# Tuning a nanobody against a RusA family endodeoxyribonuclease

The target was a RusA family crossover junction endodeoxyribonuclease from Cereibacter sphaeroides.

Target sequence: MERPMQTISFTIPGKPFAWRRARSHGKIRFKDKATEAHEATLQAIALQHFPVPLEGPVKLTVRAVFKIPVSWSKKKAAALFGRPHTQKPDLSNLIKHVEDGLNRIAWVDDGQIAKYGESEKVWGDKDEMIVWVEPQS

Starting nanobody, numbered sequentially like the target: QVQLVESGGGLVQAGGSLRLSCAASGSISSIYQMGWYRQAPGKQRELVATIISGGITAYADSVKGRFTISRDNAKNTVYLQMNSLKPEDTAVYYCRHVNLGSGSVDSYWGQGTQVTVSS

Computed backbone of the complex, before any changes:
């Protein structure tokens, strides 16, 4: 067995990016350049952690951290640290961006995502997303 | 039914360069992913560099900036350009080719080629 049944995790630095619907021009659908760039970054990081895609069911967990703006008061920042982020973008779209980027890298097909773990969107001291992928027996 | 043949290994002084190549032969289907792994005596085999269809690459931290992976899809061949070699790069280097099926991963390994970097 080449890979043990352990959780694989990695961090995507920078402001969490959310899935966006492909735009149409006439009958042609295309991704915007920001989506392509963020997917490429996600894929390059993930490829370091997945020498080959996993087979079988997996559990996906995502934690998105949004930096508390430095322009906000220290009192407001202290009250928000670690607390739920309740503004756009939606957590579901943050997860979908990760799912789309990891397809054929972390798993062969996203139908293998059989479970989501406790995922969240929070305020913190830096922008990042943390991703966990856990093989499920 | 797929055979992978590495070449380009050998003995080189520290600071030198080598170029490894790995060609697939046999009953070849479309290759999704190609990569290089290495194994030093007493250590586990570790990923060195990999490249997927579409050109996204990844490298082990220990080789970033010194090694470059590339592929020639027409020849089903993967290359590893190794520059600024260090004694700690000494290992047997293995190529790996990967096909994706319906929900499955099929991988093939080469026999390995020795790289020895003398100080």
């Amino acid at each position: 067995m080449e890979r043990p049944m352990q959780t694989i995790s990695f961090t995507i630095p920078g402001k969490p990016f959310a899935w966006r619907r492909a735009r149409s021009h006439g009958k042609i659908r295309f991704k915007d350049k920001a989506t392509e760039a963020h997917e490429a970054t996600l894929q390059a990081i993930a490829l370091q952690h997945f020498p080959v895609p996993l087979e079988g069911p997996v559990k996906l967990t995502v934690r998105a951290v949004f930096k508390i703006p430095v322009s906000w008061s220290k009192k407001k920042a202290a009250a928000l640290f670690g607390r739920p982020h309740t503004q756009k973008p939606d957590l579901s779209n943050l997860i979908k961006h990760v799912e789309d980027g990891l397809n054929r890298i972390a798993w062969v097909d996203d139908g293998q995502i059989a479970k989501y773990g406790e995922s969240e969107k929070v305020w913190g001291d830096k922008d990042e997303m943390i991703v966990w992928v856990e093989p499920q027996s | 039914q797929v055979q992978l043949v590495e070449s380009g290994g050998g003995l080189v002084q520290a600071g030198g360069s080598l170029r490894l190549s790995c060609a697939a032969s046999g009953s070849i289907s479309s290759i999704y992913q190609m990569g290089w792994y290495r194994q030093a005596p007493g250590k586990q085999r570790e990923l060195v560099a990999t490249i997927i269809s579409g050109g996204i690459t990844a490298y082990a931290d220990s080789v970033k900036g010194r090694f470059t992976i590339s592929r020639d899809n027409a020849k089903n061949t993967v290359y590893l350009q190794m520059n600024s070699l260090k004694p700690e790069d000494t290992a047997v280097y293995y190529c790996r080719h990967v096909n994706l099926g319906s929900g499955s991963v099929d991988s093939y390994w080469g026999q390995g080629t020795q790289v020895t970097v003398s100080s």

Every structure and binding outcome here is a computed prediction, and none comes from an experiment.

## CDR1 and the target's loops

In the first trial, Y32N/Q33R yielded a tighter predicted binder. Binder Gln33 had hydrogen-bonded only to the backbone of target Pro51. Arg33 reached the backbones of Phe50, Pro51, Arg104 and Ile105 and lay against Leu47 and Pro53. Asn32 kept tyrosine's hydrogen bond to the target's Arg104 backbone but lost its packing. Arginine's long reach and multiple donors suit exposed carbonyls and plausibly drove the gain, although neither change was tried alone. This design became the incumbent.

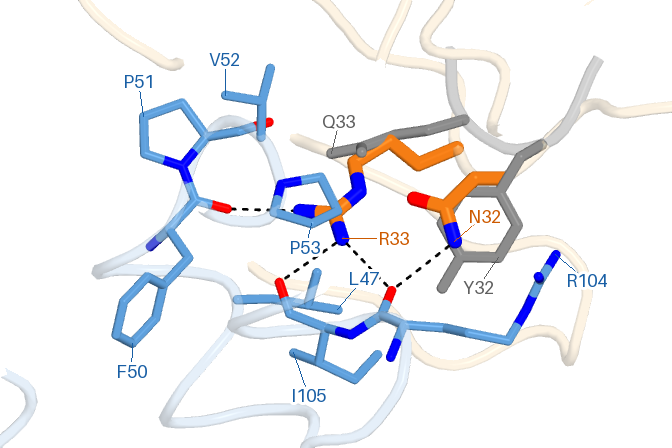
Y32N/Q33R near target Leu47, Phe50, Pro51, Pro53, Arg104 and Ile105, with old side chains gray, new ones orange and target residues blue. Here and below, any dashes link polar atoms that lie close in one sampled model; the text counts only contacts that most of the models share.

The thing to know about R33T/Y59I is that it greatly weakened the predicted interaction. Binder Thr33 merely grazed target Leu47, Ile59 lost tyrosine's faint contact with Gln48, and the nanobody docked differently. Threonine was probably too short to bridge the two target loops.

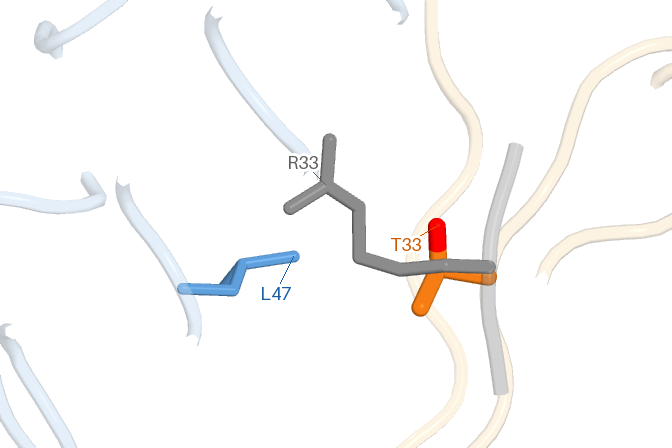
R33T near target Leu47, with the old binder laid onto the new pose.

## Around target Arg104 and Leu47

Predicted binding by the L100F/G103R variant trailed far behind the incumbent's. Binder Leu100 had rested on target Pro53, Arg104 and Val108, whereas Phe100 kept only the first two. Arg103 found no stable partner where glycine had brushed Glu55. Either the rigid ring or the loss of glycine's flexibility could have unsettled CDR3.

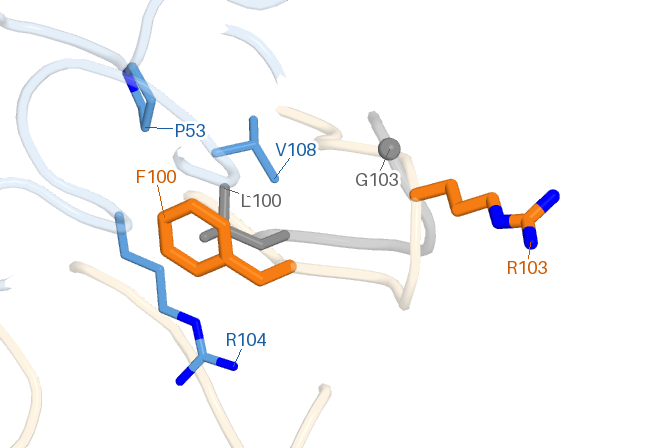
L100F/G103R near target Pro53, Arg104 and Val108.

Next came I52N/N99Q, which was predicted to bind more strongly than the incumbent. Binder Ile52 had touched target Leu47 and Ile105. Asn52 kept Leu47, while Arg33 picked up packing against Ile105. Position 99 had no lasting target contact before or after, so the contacts offered little explanation. Both changes were carried forward.

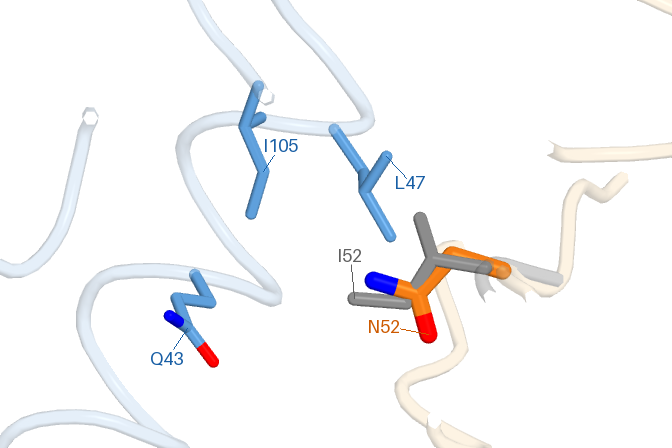
I52N near target Gln43, Leu47 and Ile105.

L100Y/S104A was a large loss for predicted binding. Binder Tyr100 gained target Pro53 and a hydrogen bond to the Arg104 backbone, but gave up Val108, and binder Arg33 lost packing on Pro53 and Ile105. Binder Ala104, like serine, only skimmed Glu55. This suggested again that a ring fitted poorly at position 100.

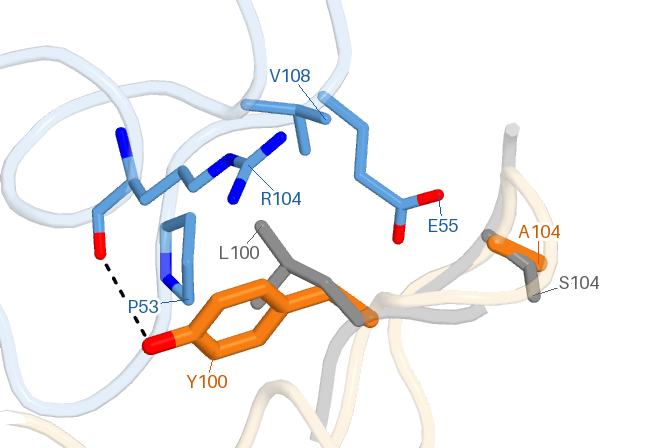
L100Y/S104A near target Pro53, Glu55, Arg104 and Val108.

I31E/Y59Q yielded a binder predicted to be equivalent to the incumbent. Binder Glu31 retained isoleucine's packing on target Arg104 and added a salt bridge, while Gln59 lost the backbone hydrogen bond that Tyr59 had by then formed with target Gln48. The effects may have cancelled, or the salt bridge may have been worth little in water. The incumbent stayed.

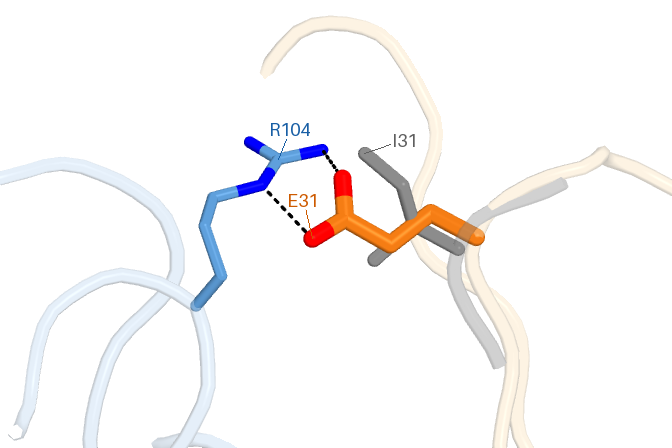
I31E near target Arg104.

## CDR3 beside target Pro53 and Glu55

T50S/V105I weakened the modelled interaction. Binder Ser50 still met target Leu47, as threonine had, and Ile105 added Val108 to valine's contacts with Pro53 and Glu55. However, binder Ile56 came off Leu47. Looser packing around that leucine may have outweighed the extra CDR3 contact.

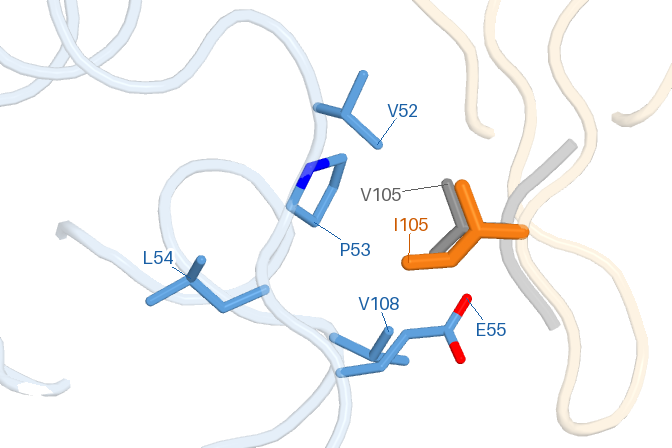
V105I near target Val52, Pro53, Glu55 and Val108.

Computed binding by the R33I/V105R variant fell far short of the incumbent's. Binder Ile33, with no side-chain donors, kept only target Leu47. The pose shifted, and binder Arg105 left Glu55 to bond with the backbones of target Phe50, Pro51 and Ile105. That site seemed to attract arginine, but supplying one from CDR3 was no substitute.

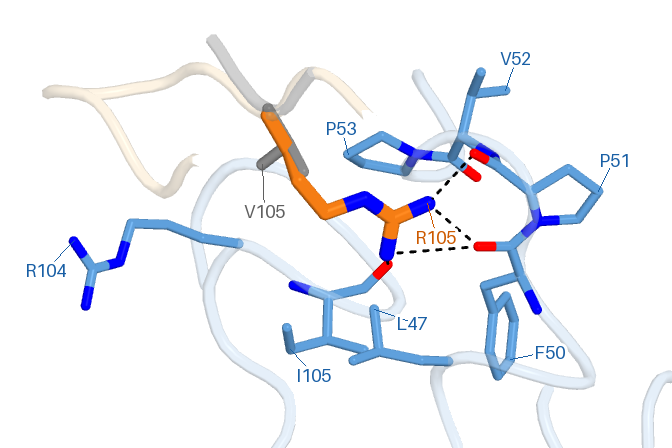
V105R near target Leu47, Phe50, Pro51, Pro53 and Ile105, with the old binder laid onto the new pose.

The following trial evaluated N52Y/V105H, which was expected to bind about as strongly as the incumbent. Binder Tyr52 added target Ile105 to its Leu47 contact. His105 kept valine's partners, added Val52 and hydrogen-bonded to Glu55, while binder Arg33 lost Pro53. The richer contacts brought no net benefit, and the pair was not kept.

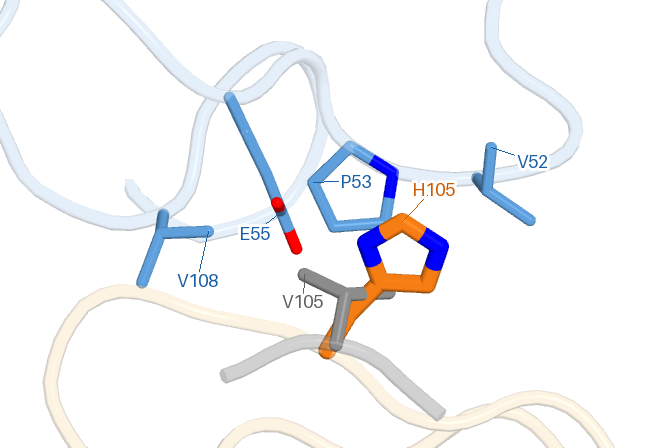
V105H near target Val52, Pro53, Glu55 and Val108.

I31D/V98I was roughly neutral for predicted binding and was also left behind. Binder Asp31 traded packing on target Arg104 for a salt bridge, and Ile98 sat on Val52 just as valine had. Once more, an acid facing Arg104 came with no overall gain.

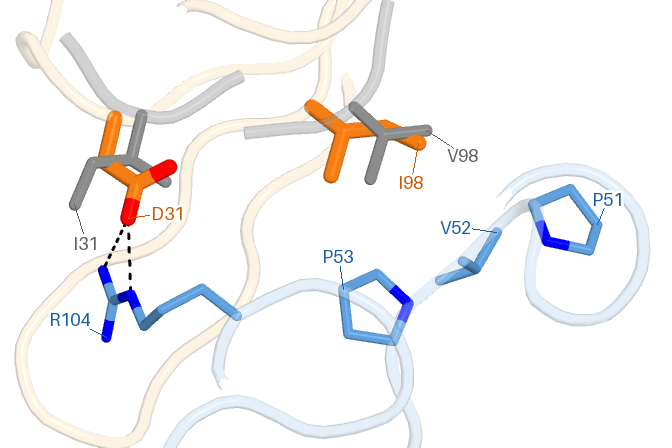
I31D/V98I near target Pro51, Val52, Pro53 and Arg104.

V105A/D106E, applied to the incumbent, yielded a tighter predicted binder. Binder Ala105 kept target Pro53 and exchanged valine's packing on Glu55 for a backbone hydrogen bond to it. Neither acid at position 106 held a target contact. In CDR1, Ser30 and Asn32 gained hydrogen bonds to target Arg104, while Ile31 and Arg33 lost their contacts with it. The smaller alanine may have let the loops settle differently, though its effect was not isolated. This became the new incumbent.

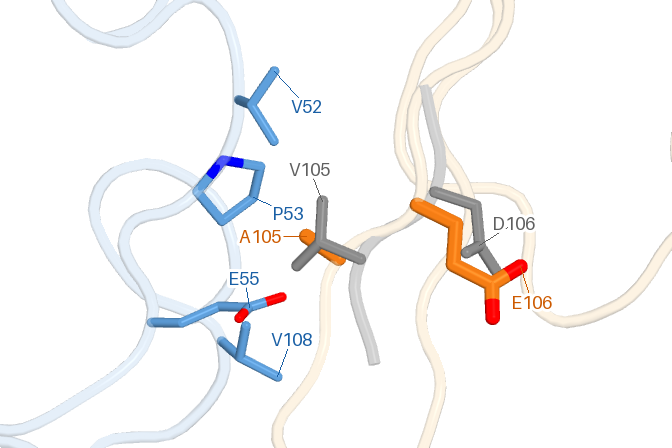
V105A/D106E near target Val52, Pro53, Glu55 and Val108.

## CDR2 and the target helix

N32D/I56L weakened the predicted interaction. Binder Asn32 had lain against target Pro53 and bonded to the Arg104 backbone, but Asp32 hardly reached either, consistent with a carboxylate being unable to donate a hydrogen bond. Binder Ile56 had spanned target Ala40, Gln43, Ala44 and Leu47, and leucine let go of Ala40.

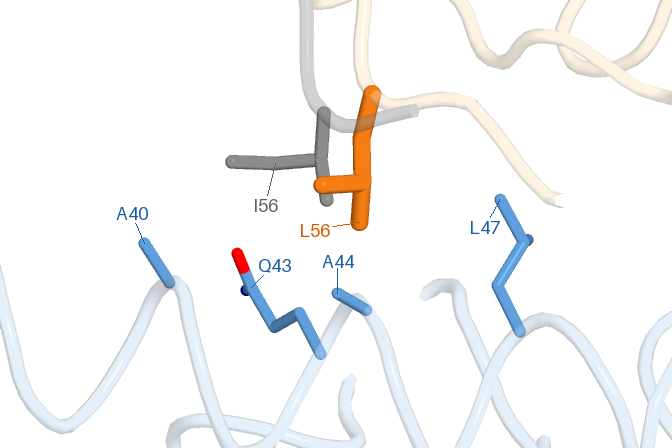
I56L near target Ala40, Gln43, Ala44 and Leu47.

Modelled binding by the N52D/I56L variant trailed the incumbent's. Binder Leu56 again missed target Ala40, and Asp52 lost asparagine's contact with Leu47, a greasy neighbour for a charge. Binder Ser30 and Asn32 also lost their bonds to target Arg104. Leucine was common to both setbacks, but each also introduced an aspartate.

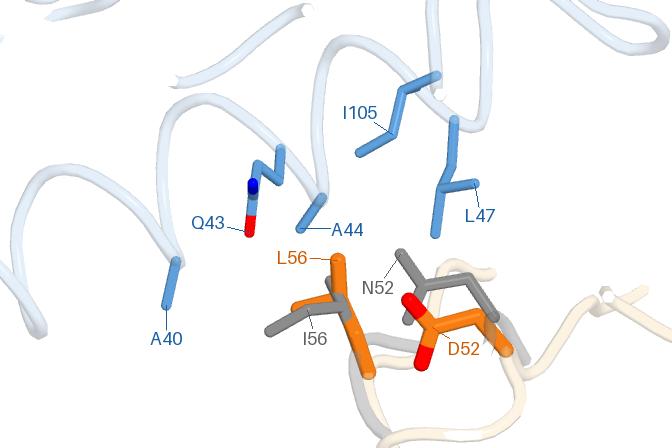
N52D/I56L near target Ala40, Gln43, Ala44, Leu47 and Ile105.

Then came I56V/A58N, predicted to bind far more weakly than the incumbent. No reliable pose emerged, so the new contacts were unknown. Valine may have covered too little of the helix, or asparagine may have crowded the spot where binder Ala58 had grazed target Ala44, Leu47 and Gln48.

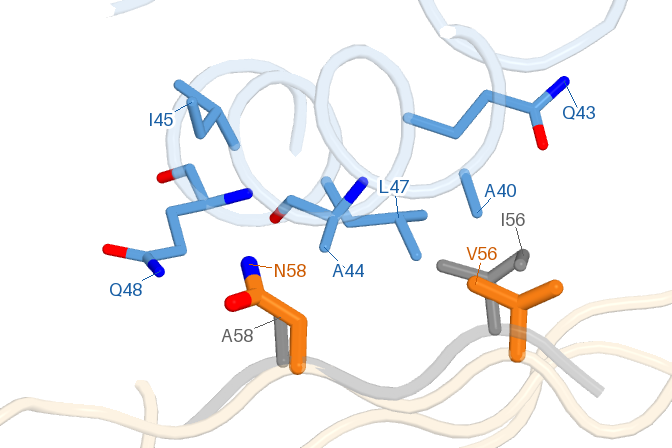
I56V/A58N near target Ala40, Gln43, Ala44, Leu47 and Gln48, with the variant laid onto the earlier design's pose.

## The target's loops from either side

R33H/N52T was a large loss for computed binding. This variant could not be placed with confidence either. Binder Asn52 had touched only target Leu47, while Arg33 had bonded to the backbones of Phe50, Pro51 and Ile105. The likelier cause was that histidine lacked the reach to reproduce that network.

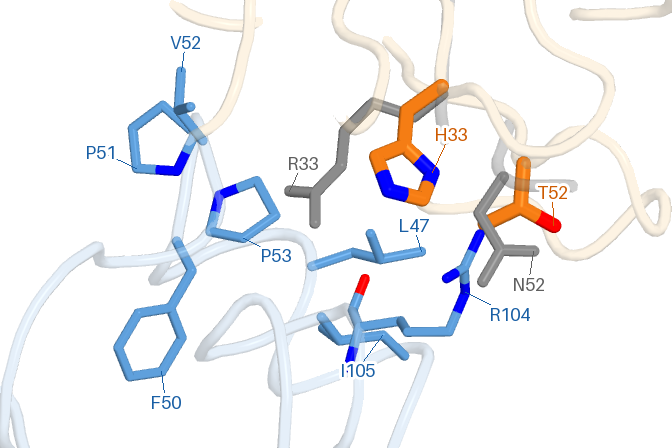
R33H/N52T near target Leu47, Phe50, Pro51 and Ile105, with the variant laid onto the earlier design's pose.

R96M/L100Y yielded a much looser predicted binder. Binder Arg96 had only brushed target Pro51 and Val52, and methionine brushed Pro51 alone. Tyr100 again bonded to the Arg104 backbone and lost Val108, while the binder's Ser30 and Ala105 lost their hydrogen bonds. The ring was the recurring suspect, although Arg96 might have supported CDR3 from within.

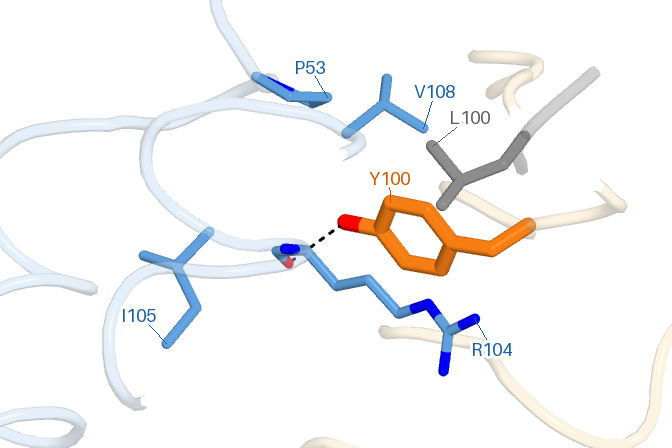
L100Y near target Pro53, Arg104, Ile105 and Val108.

## What this target wants

The best design carried Y32N/Q33R/I52N/N99Q/V105A/D106E. It had a confidently modelled interface and was predicted to bind far better than the starting nanobody.

Final sequence: QVQLVESGGGLVQAGGSLRLSCAASGSISSINRMGWYRQAPGKQRELVATINSGGITAYADSVKGRFTISRDNAKNTVYLQMNSLKPEDTAVYYCRHVQLGSGSAESYWGQGTQVTVSS

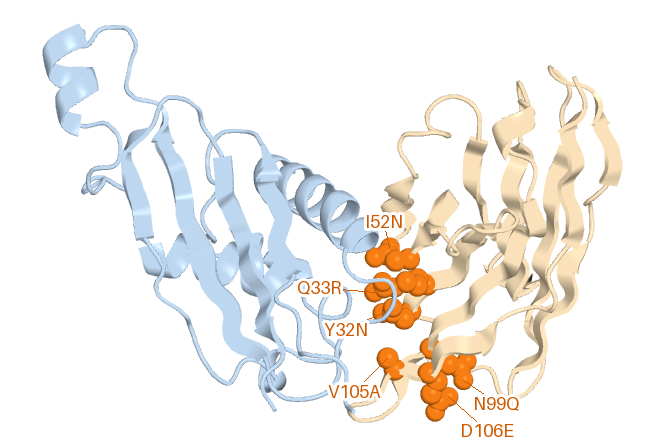
The whole final complex, with the target pale blue, the binder pale orange and side chains that differ from the start as orange spheres.

Every trial paired two changes, so preferences at single positions remained inferences. Above all, the predictions favored arginine at binder position 33, donating hydrogen bonds to the backbones of target Phe50, Pro51 and Ile105. Beside it, they favored neutral polar groups, Ser30 and Asn32, facing target Arg104.

Against the target helix, they favored binder Ile56, with Thr50 and an uncharged residue at 52 meeting target Leu47. In CDR3, they favored aliphatic side chains: valine or isoleucine at 98 on target Val52, leucine at 100 against Arg104 and Val108, and alanine at 105 on Pro53, with its backbone bonded to Glu55.

The predictions argued against replacing binder Arg33, putting an aromatic ring at 100, introducing aspartate at 32 or 52, or reshaping Ile56. Salt bridges from position 31 to target Arg104 brought no evident gain, and added contacts alone did not guarantee better predicted binding.